Biochemist: The target is the anti-sigma factor antagonist from Actinomadura viridis.

Its sequence is: MTTTSEHPVRRPPVSGFPRGPSSSARLSVTVRRQGGWTVLVMRGELDLGTVEVLEDTFAEQLMDARSRGDRPALALEMSRLKFCDSSGLNALLRSWKAIQAAEGRLVLIAPARQPARLLRTTGLDRRLPIRSEPPDVLAGR

The starting minibinder is: SSEPSEGETEEEQRRRYERMREEFKRRVPDYGPDSPEARRRAREALREFGVNPDDEGLANILLYLAFN

Modelled complex:
Amino acid sequence: MTTTSEHPVRRPPVSGFPRGPSSSARLSVTVRRQGGWTVLVMRGELDLGTVEVLEDTFAEQLMDARSRGDRPALALEMSRLKFCDSSGLNALLRSWKAIQAAEGRLVLIAPARQPARLLRTTGLDRRLPIRSEPPDVLAGR
Amino acid sequence: SSEPSEGETEEEQRRRYERMREEFKRRVPDYGPDSPEARRRAREALREFGVNPDDEGLANILLYLAFN
């Protein structure tokens, strides 16, 4: 079992093609490892125009865990996600379904005010695990 | 996209989503959430609640919640 990267793994920009200010700047997802968890730190807005940033990163980390023979354990850090709409919630739901199918674990961490409200009002907060801090931070600090 | 928020409190929005979930559950019996019949009835329910019936994200969420 090799969680070989204790380094935060940022998605490197394409060479000579950093994200265009409007499209890439609206959502960034940075990968970090904390204990046995891979943490996707989200910043910006999750909507129809940006869901692929989350979904591509999520799928990549899920496949990496599976290729190492690991039971996937992914966390979405959402304290800096300023906005989420129904398309964004659907992307979270798709991620949840994908990792459940892989027999992995998913937690949502510290959703900011607006995404937290949408999770509460739709009722998704009762189906998806939400925590204030990553599990390994709380348990193995 | 799926709803105006002017004047609607969080509690009013939560109750509206609850009514939508219950209506989805009533309209989509034991077909399962992925059946073509379930999706057709979900679109009809969205239309009746005054939301975009082509909001596939919202439809997927409400179908999931109705059966899970």

Structural biologist: All structures and effects on binding here are computed predictions, not measurements.

Biochemist: The first step changes the binder by Q13H/N60P. What happens?

Structural biologist: Gln13 rests against the target's Thr121, and Asn60 against its Asn90. The pair is predicted to weaken binding greatly, leaving no reliable placement for the binder. Proline may disrupt helix 3, but neither change is tested alone.

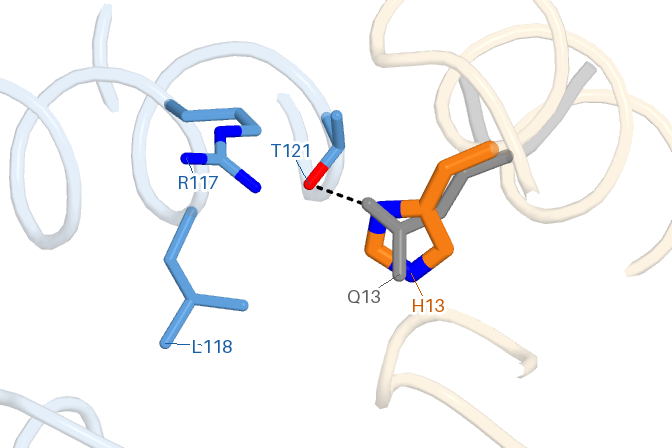
Q13H near Arg117, Leu118 and Thr121, with the old side chain gray, the new one orange and target residues blue. The close-ups each come from a single predicted structure, whose polar contacts are dashed; a bond that most other predictions lack is treated as absent in the text.

Biochemist: What about G57N, in helix 3?

Structural biologist: Gly57 only grazes the target's Ser86 and Asn90. Predicted binding is essentially unchanged, so the starting design remains the current lead. Asn57 contacts both and hydrogen-bonds to target Ser87 and Asn90, while binder Asn60 loses its Asn90 contact. The new bonds may only repay the cost of displacing water.

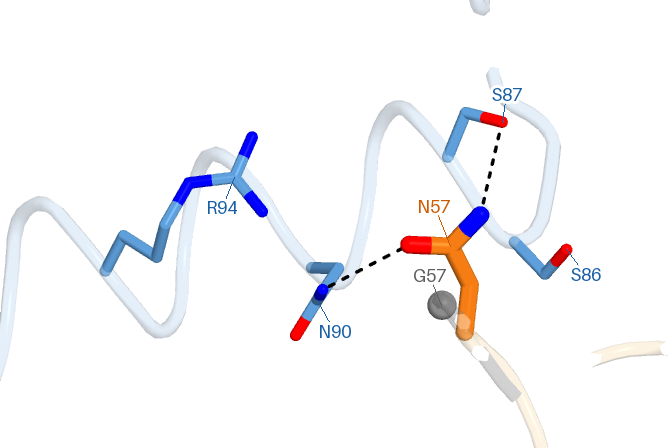
G57N beside target Ser86, Ser87, Asn90 and Arg94.

Biochemist: And G57F, at that same lightly touching glycine?

Structural biologist: It underperforms in silico. Phe57 reaches the target's Leu48, Ser86, Ser87 and Asn90, and binder Asn60 again loses its contact. The ring is perhaps too bulky for this mostly polar patch.

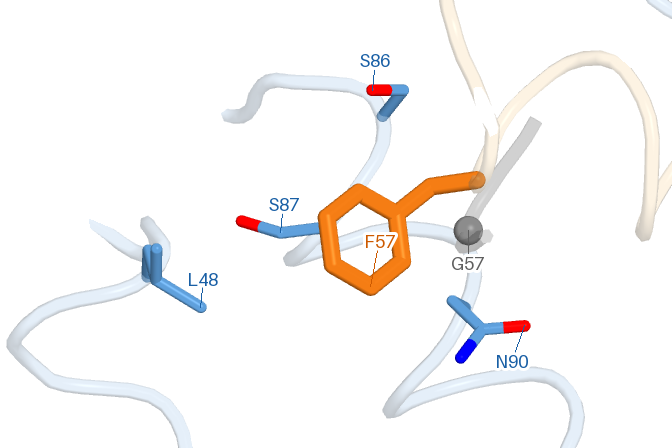
G57F beside target Leu48, Ser86, Ser87 and Asn90.

Biochemist: What does D55A do?

Structural biologist: Asp55, in a binder loop, hydrogen-bonds to the target's Ser86. Predicted binding is reduced. Alanine makes no lasting contact, and binder Asn60 separates from target Asn90. Depriving Ser86 of its polar partner is the likely cost.

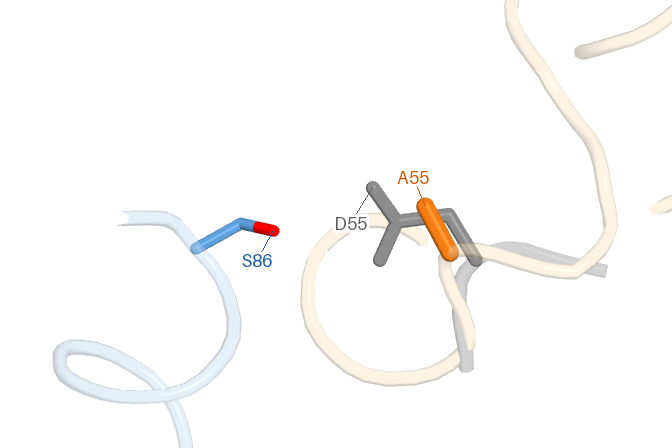
D55A near target Ser86.

Biochemist: How does R21L/G57A fare?

Structural biologist: Arg21, in helix 1, hydrogen-bonds to the backbone of target Thr122, while Gly57 skims Ser86 and Asn90. The pair comes out ahead in the prediction and becomes the current lead. Ala57 nestles against target Ser86, Ser87 and Asn90, Leu21 has no consistent partner, and binder Leu65 loses target Gly123. A methyl group could fill a shallow space and steady the helix, though the credit cannot be divided between the changes.

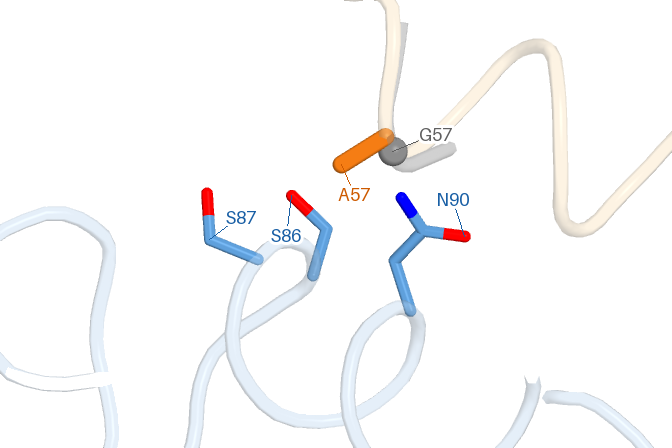
G57A beside target Ser86, Ser87 and Asn90.

Biochemist: What about E10D on that design?

Structural biologist: Glu10, in helix 1, touches the target's Arg117 and Thr121 and forms a salt bridge with its Arg120. The change is predicted to weaken binding. The shorter Asp10 pairs with Arg117 instead. Leaving Arg120 unpaired may be the cost, although other contacts also shift, including new salt bridges to target Asp125 and Arg126.

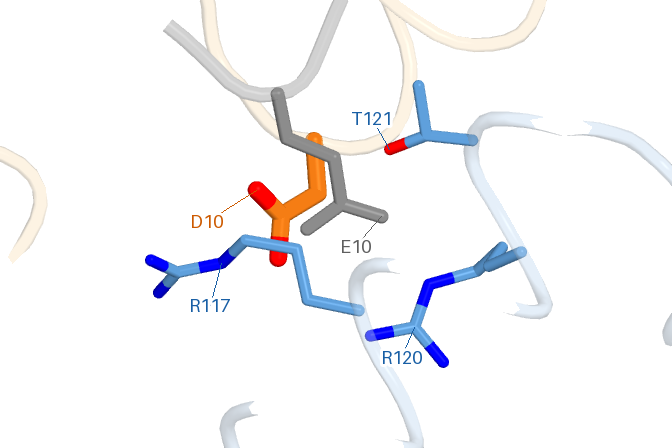
E10D among target Arg117, Arg120 and Thr121.

Biochemist: And the step Q13L/Y64W?

Structural biologist: Gln13 hydrogen-bonds to target Arg117 and Thr121. Tyr64, in helix 3, lies against target Leu93, Lys97, Leu124 and Arg127 and hydrogen-bonds to Trp96. Predicted binding is improved, and both changes are kept. Those hydrogen bonds go, but Leu13 still touches Thr121, and Trp64 contacts all of the tyrosine's partners. Binder Glu18 also pairs with target Arg126, and binder Leu58 meets Ser86. Better nonpolar burial is plausible, from either change or both.

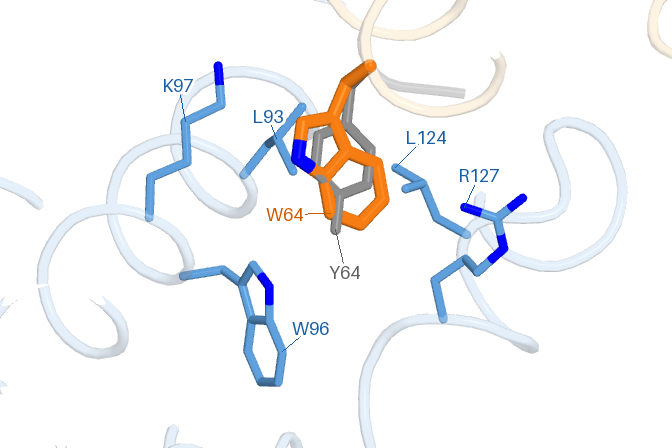
Y64W among target Leu93, Trp96, Lys97, Leu124 and Arg127.

Biochemist: What happens with I61E?

Structural biologist: Ile61, in helix 3, sits against the target's Leu89, Asn90 and Leu124. The variant comes out far behind in the prediction, with no trustworthy binding arrangement. Burying a charge between leucines is probably too costly.

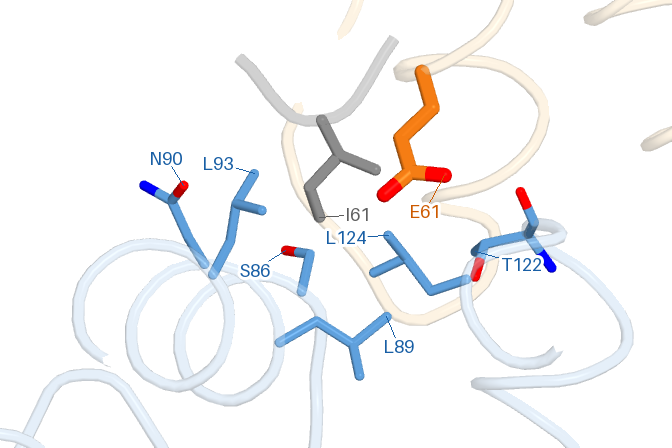
I61E laid onto the earlier design's pose, near target Leu89, Asn90, Leu93 and Leu124.

Biochemist: How about K25Y/D55L?

Structural biologist: Lys25, in helix 1, has no regular target partner, and Asp55 still bonds to target Ser86. Predicted binding is sharply reduced, and the binder's position becomes uncertain. Leucine cannot supply that hydrogen bond, which echoes D55A, but Tyr25 may contribute too.

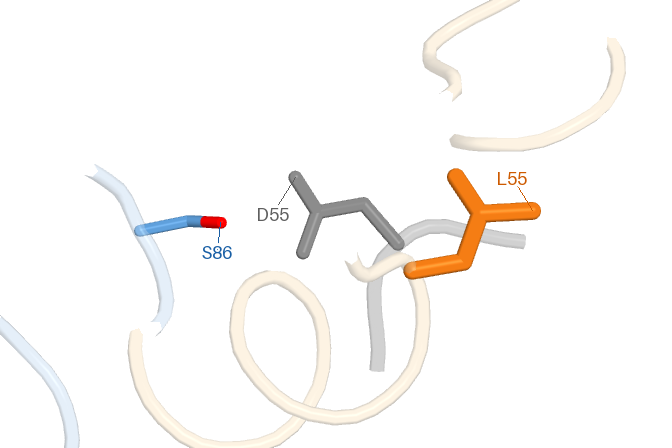
D55L near target Ser86.

Biochemist: And E10H/A57M?

Structural biologist: Glu10 touches target Arg117 and pairs with Arg120, while Ala57 meets target Ser86 and Asn90. This step underperforms badly in silico. His10 retains Arg117 but loses the salt bridge, Met57 adds target Ser87, and binder Leu65 loses target Leu124. The missing charge, the extra bulk or both could be responsible.

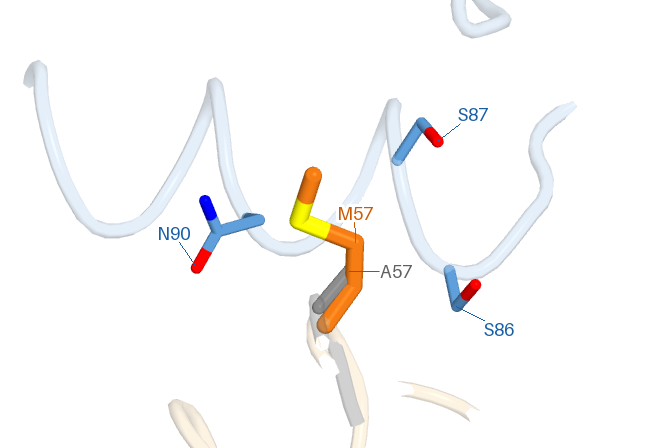
A57M beside target Ser86, Ser87 and Asn90.

Biochemist: What does Y17F do?

Structural biologist: Tyr17, in helix 1, touches the target's Thr122 and hydrogen-bonds to its backbone. Removing the hydroxyl is predicted to strengthen binding, so this becomes the current lead. Phe17 lies against both Thr121 and Thr122, and binder Arg14 gains contact with target Arg120 and Thr121. Without a hydroxyl to satisfy, the ring may settle more snugly.

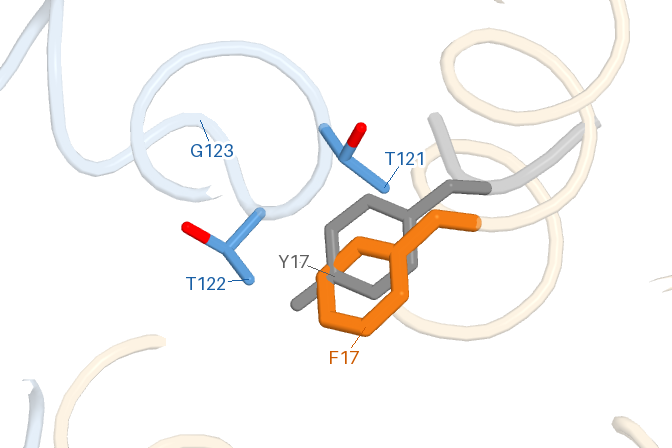
Y17F beside target Thr121, Thr122 and Gly123.

Biochemist: What about S2P?

Structural biologist: Ser2, in the binder's N-terminal loop, has no persistent contact with the target. The variant outperforms the current lead in silico and replaces it. Pro2 rests on target Leu118 and Thr121, while binder Ser1 touches target Asp85 and hydrogen-bonds to Ser86. Binder Asp55 gives up its own bond to Ser86, and Leu65 loses target Arg127. Proline's rigidity may hold the terminus where Ser1 can take over from Asp55.

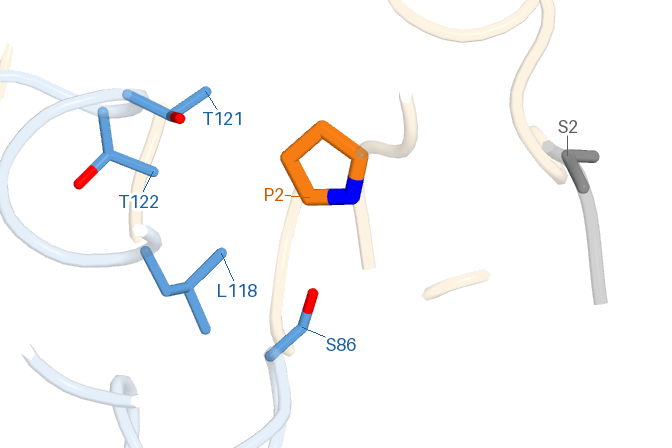
S2P with the old binder laid onto the new pose, near target Ser86, Leu118 and Thr121.

Biochemist: How does A57I/N60Y compare?

Structural biologist: Ala57 fits against target Ser86, Ser87 and Asn90, and binder Asn60 just brushes Asn90 and Leu93. Predicted binding is greatly reduced, and no dependable complex emerges. Two larger side chains may crowd this face of helix 3, though their separate effects are unknown.

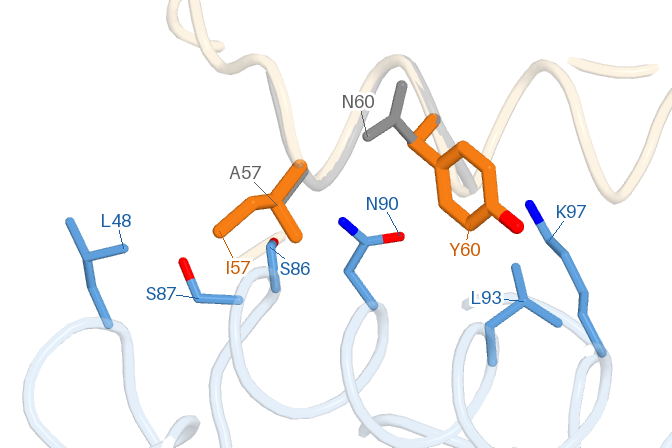
A57I/N60Y laid onto the earlier design's pose, near target Ser86, Ser87, Asn90 and Leu93.

Biochemist: And E10S?

Structural biologist: Glu10 still contacts target Arg117 and bridges to Arg120. The prediction comes out about level, so the current lead keeps glutamate. Ser10 touches Arg117, and the binder's Glu11 picks up the Arg120 salt bridge. This suggests that Arg120 needs an acidic partner, which a neighbouring position can supply.

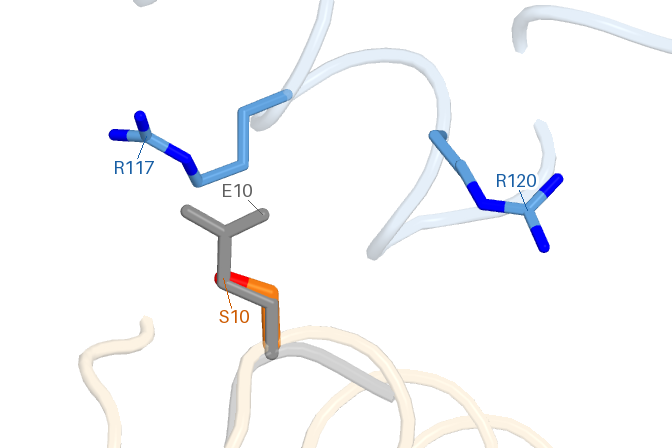
E10S near target Arg117 and Arg120.

Biochemist: What happens with L58V?

Structural biologist: Leu58, in helix 3, leans on the target's Ser86. The change is predicted to weaken binding substantially. Val58 hardly reaches that serine, binder Ser1 loses target Asp85, and binder Pro2 and Phe17 lose Thr121. Valine is shorter and less suited to helices, so it may unsettle the wider interface.

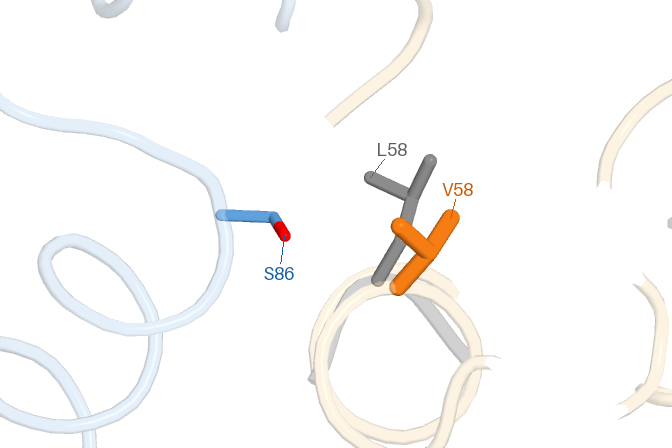
L58V near target Ser86.

Biochemist: And W64L?

Structural biologist: Trp64 spans the target's Leu93, Lys97, Leu124 and Arg127. This step falls far behind in the prediction. Leu64 keeps only Leu93 and Lys97, and binder Ser1, Pro2 and Phe17 each lose contact with part of the target. Leucine seems too small to cover the surface that an aromatic ring reaches.

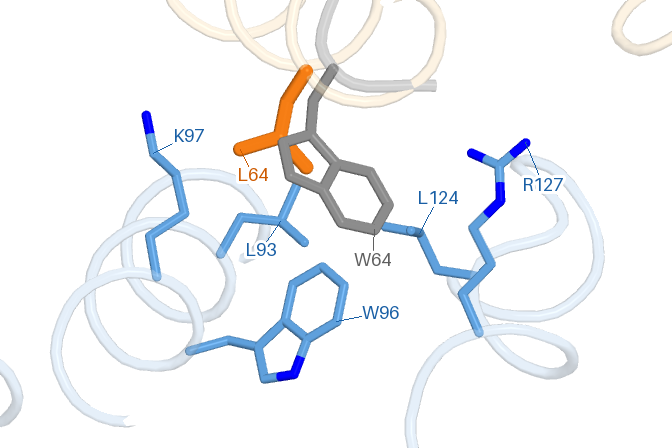
W64L among target Leu93, Trp96, Lys97, Leu124 and Arg127.

Biochemist: Which design is best overall?

Structural biologist: The one carrying S2P/Q13L/Y17F/R21L/G57A/Y64W. Its predicted binding is greatly improved over the start, with a confidently modelled interface.

Its sequence is: SPEPSEGETEEELRRRFERMLEEFKRRVPDYGPDSPEARRRAREALREFGVNPDDEALANILLWLAFN

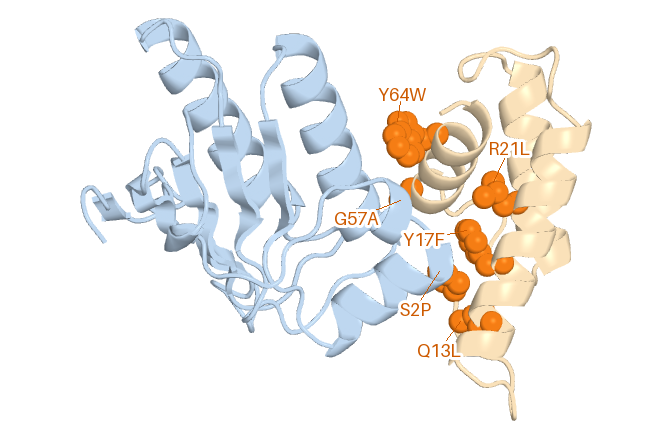
The final complex, with the target pale blue, the binder pale orange and side chains that differ from the start as orange spheres.

Biochemist: So what does this target want from a binder?

Structural biologist: The predictions favor a nonpolar face on helix 3: a large aromatic at 64 over the target's Leu93 and Leu124, isoleucine at 61 against its Leu89, leucine at 58 beside its Ser86, and a small residue at 57. Binder Pro2, Leu13 and Phe17 add nonpolar cover around target Thr121, although Leu13, like Ala57, arrives only in a paired change.

They also favor an acidic partner for target Arg120, from binder position 10 or 11, and a hydrogen bond to target Ser86, from binder Asp55 or Ser1. They argue against leaving either unpartnered, placing an acid at 61, shrinking 58 or 64, adding a bulky group at 57 and, less certainly, putting proline within helix 3.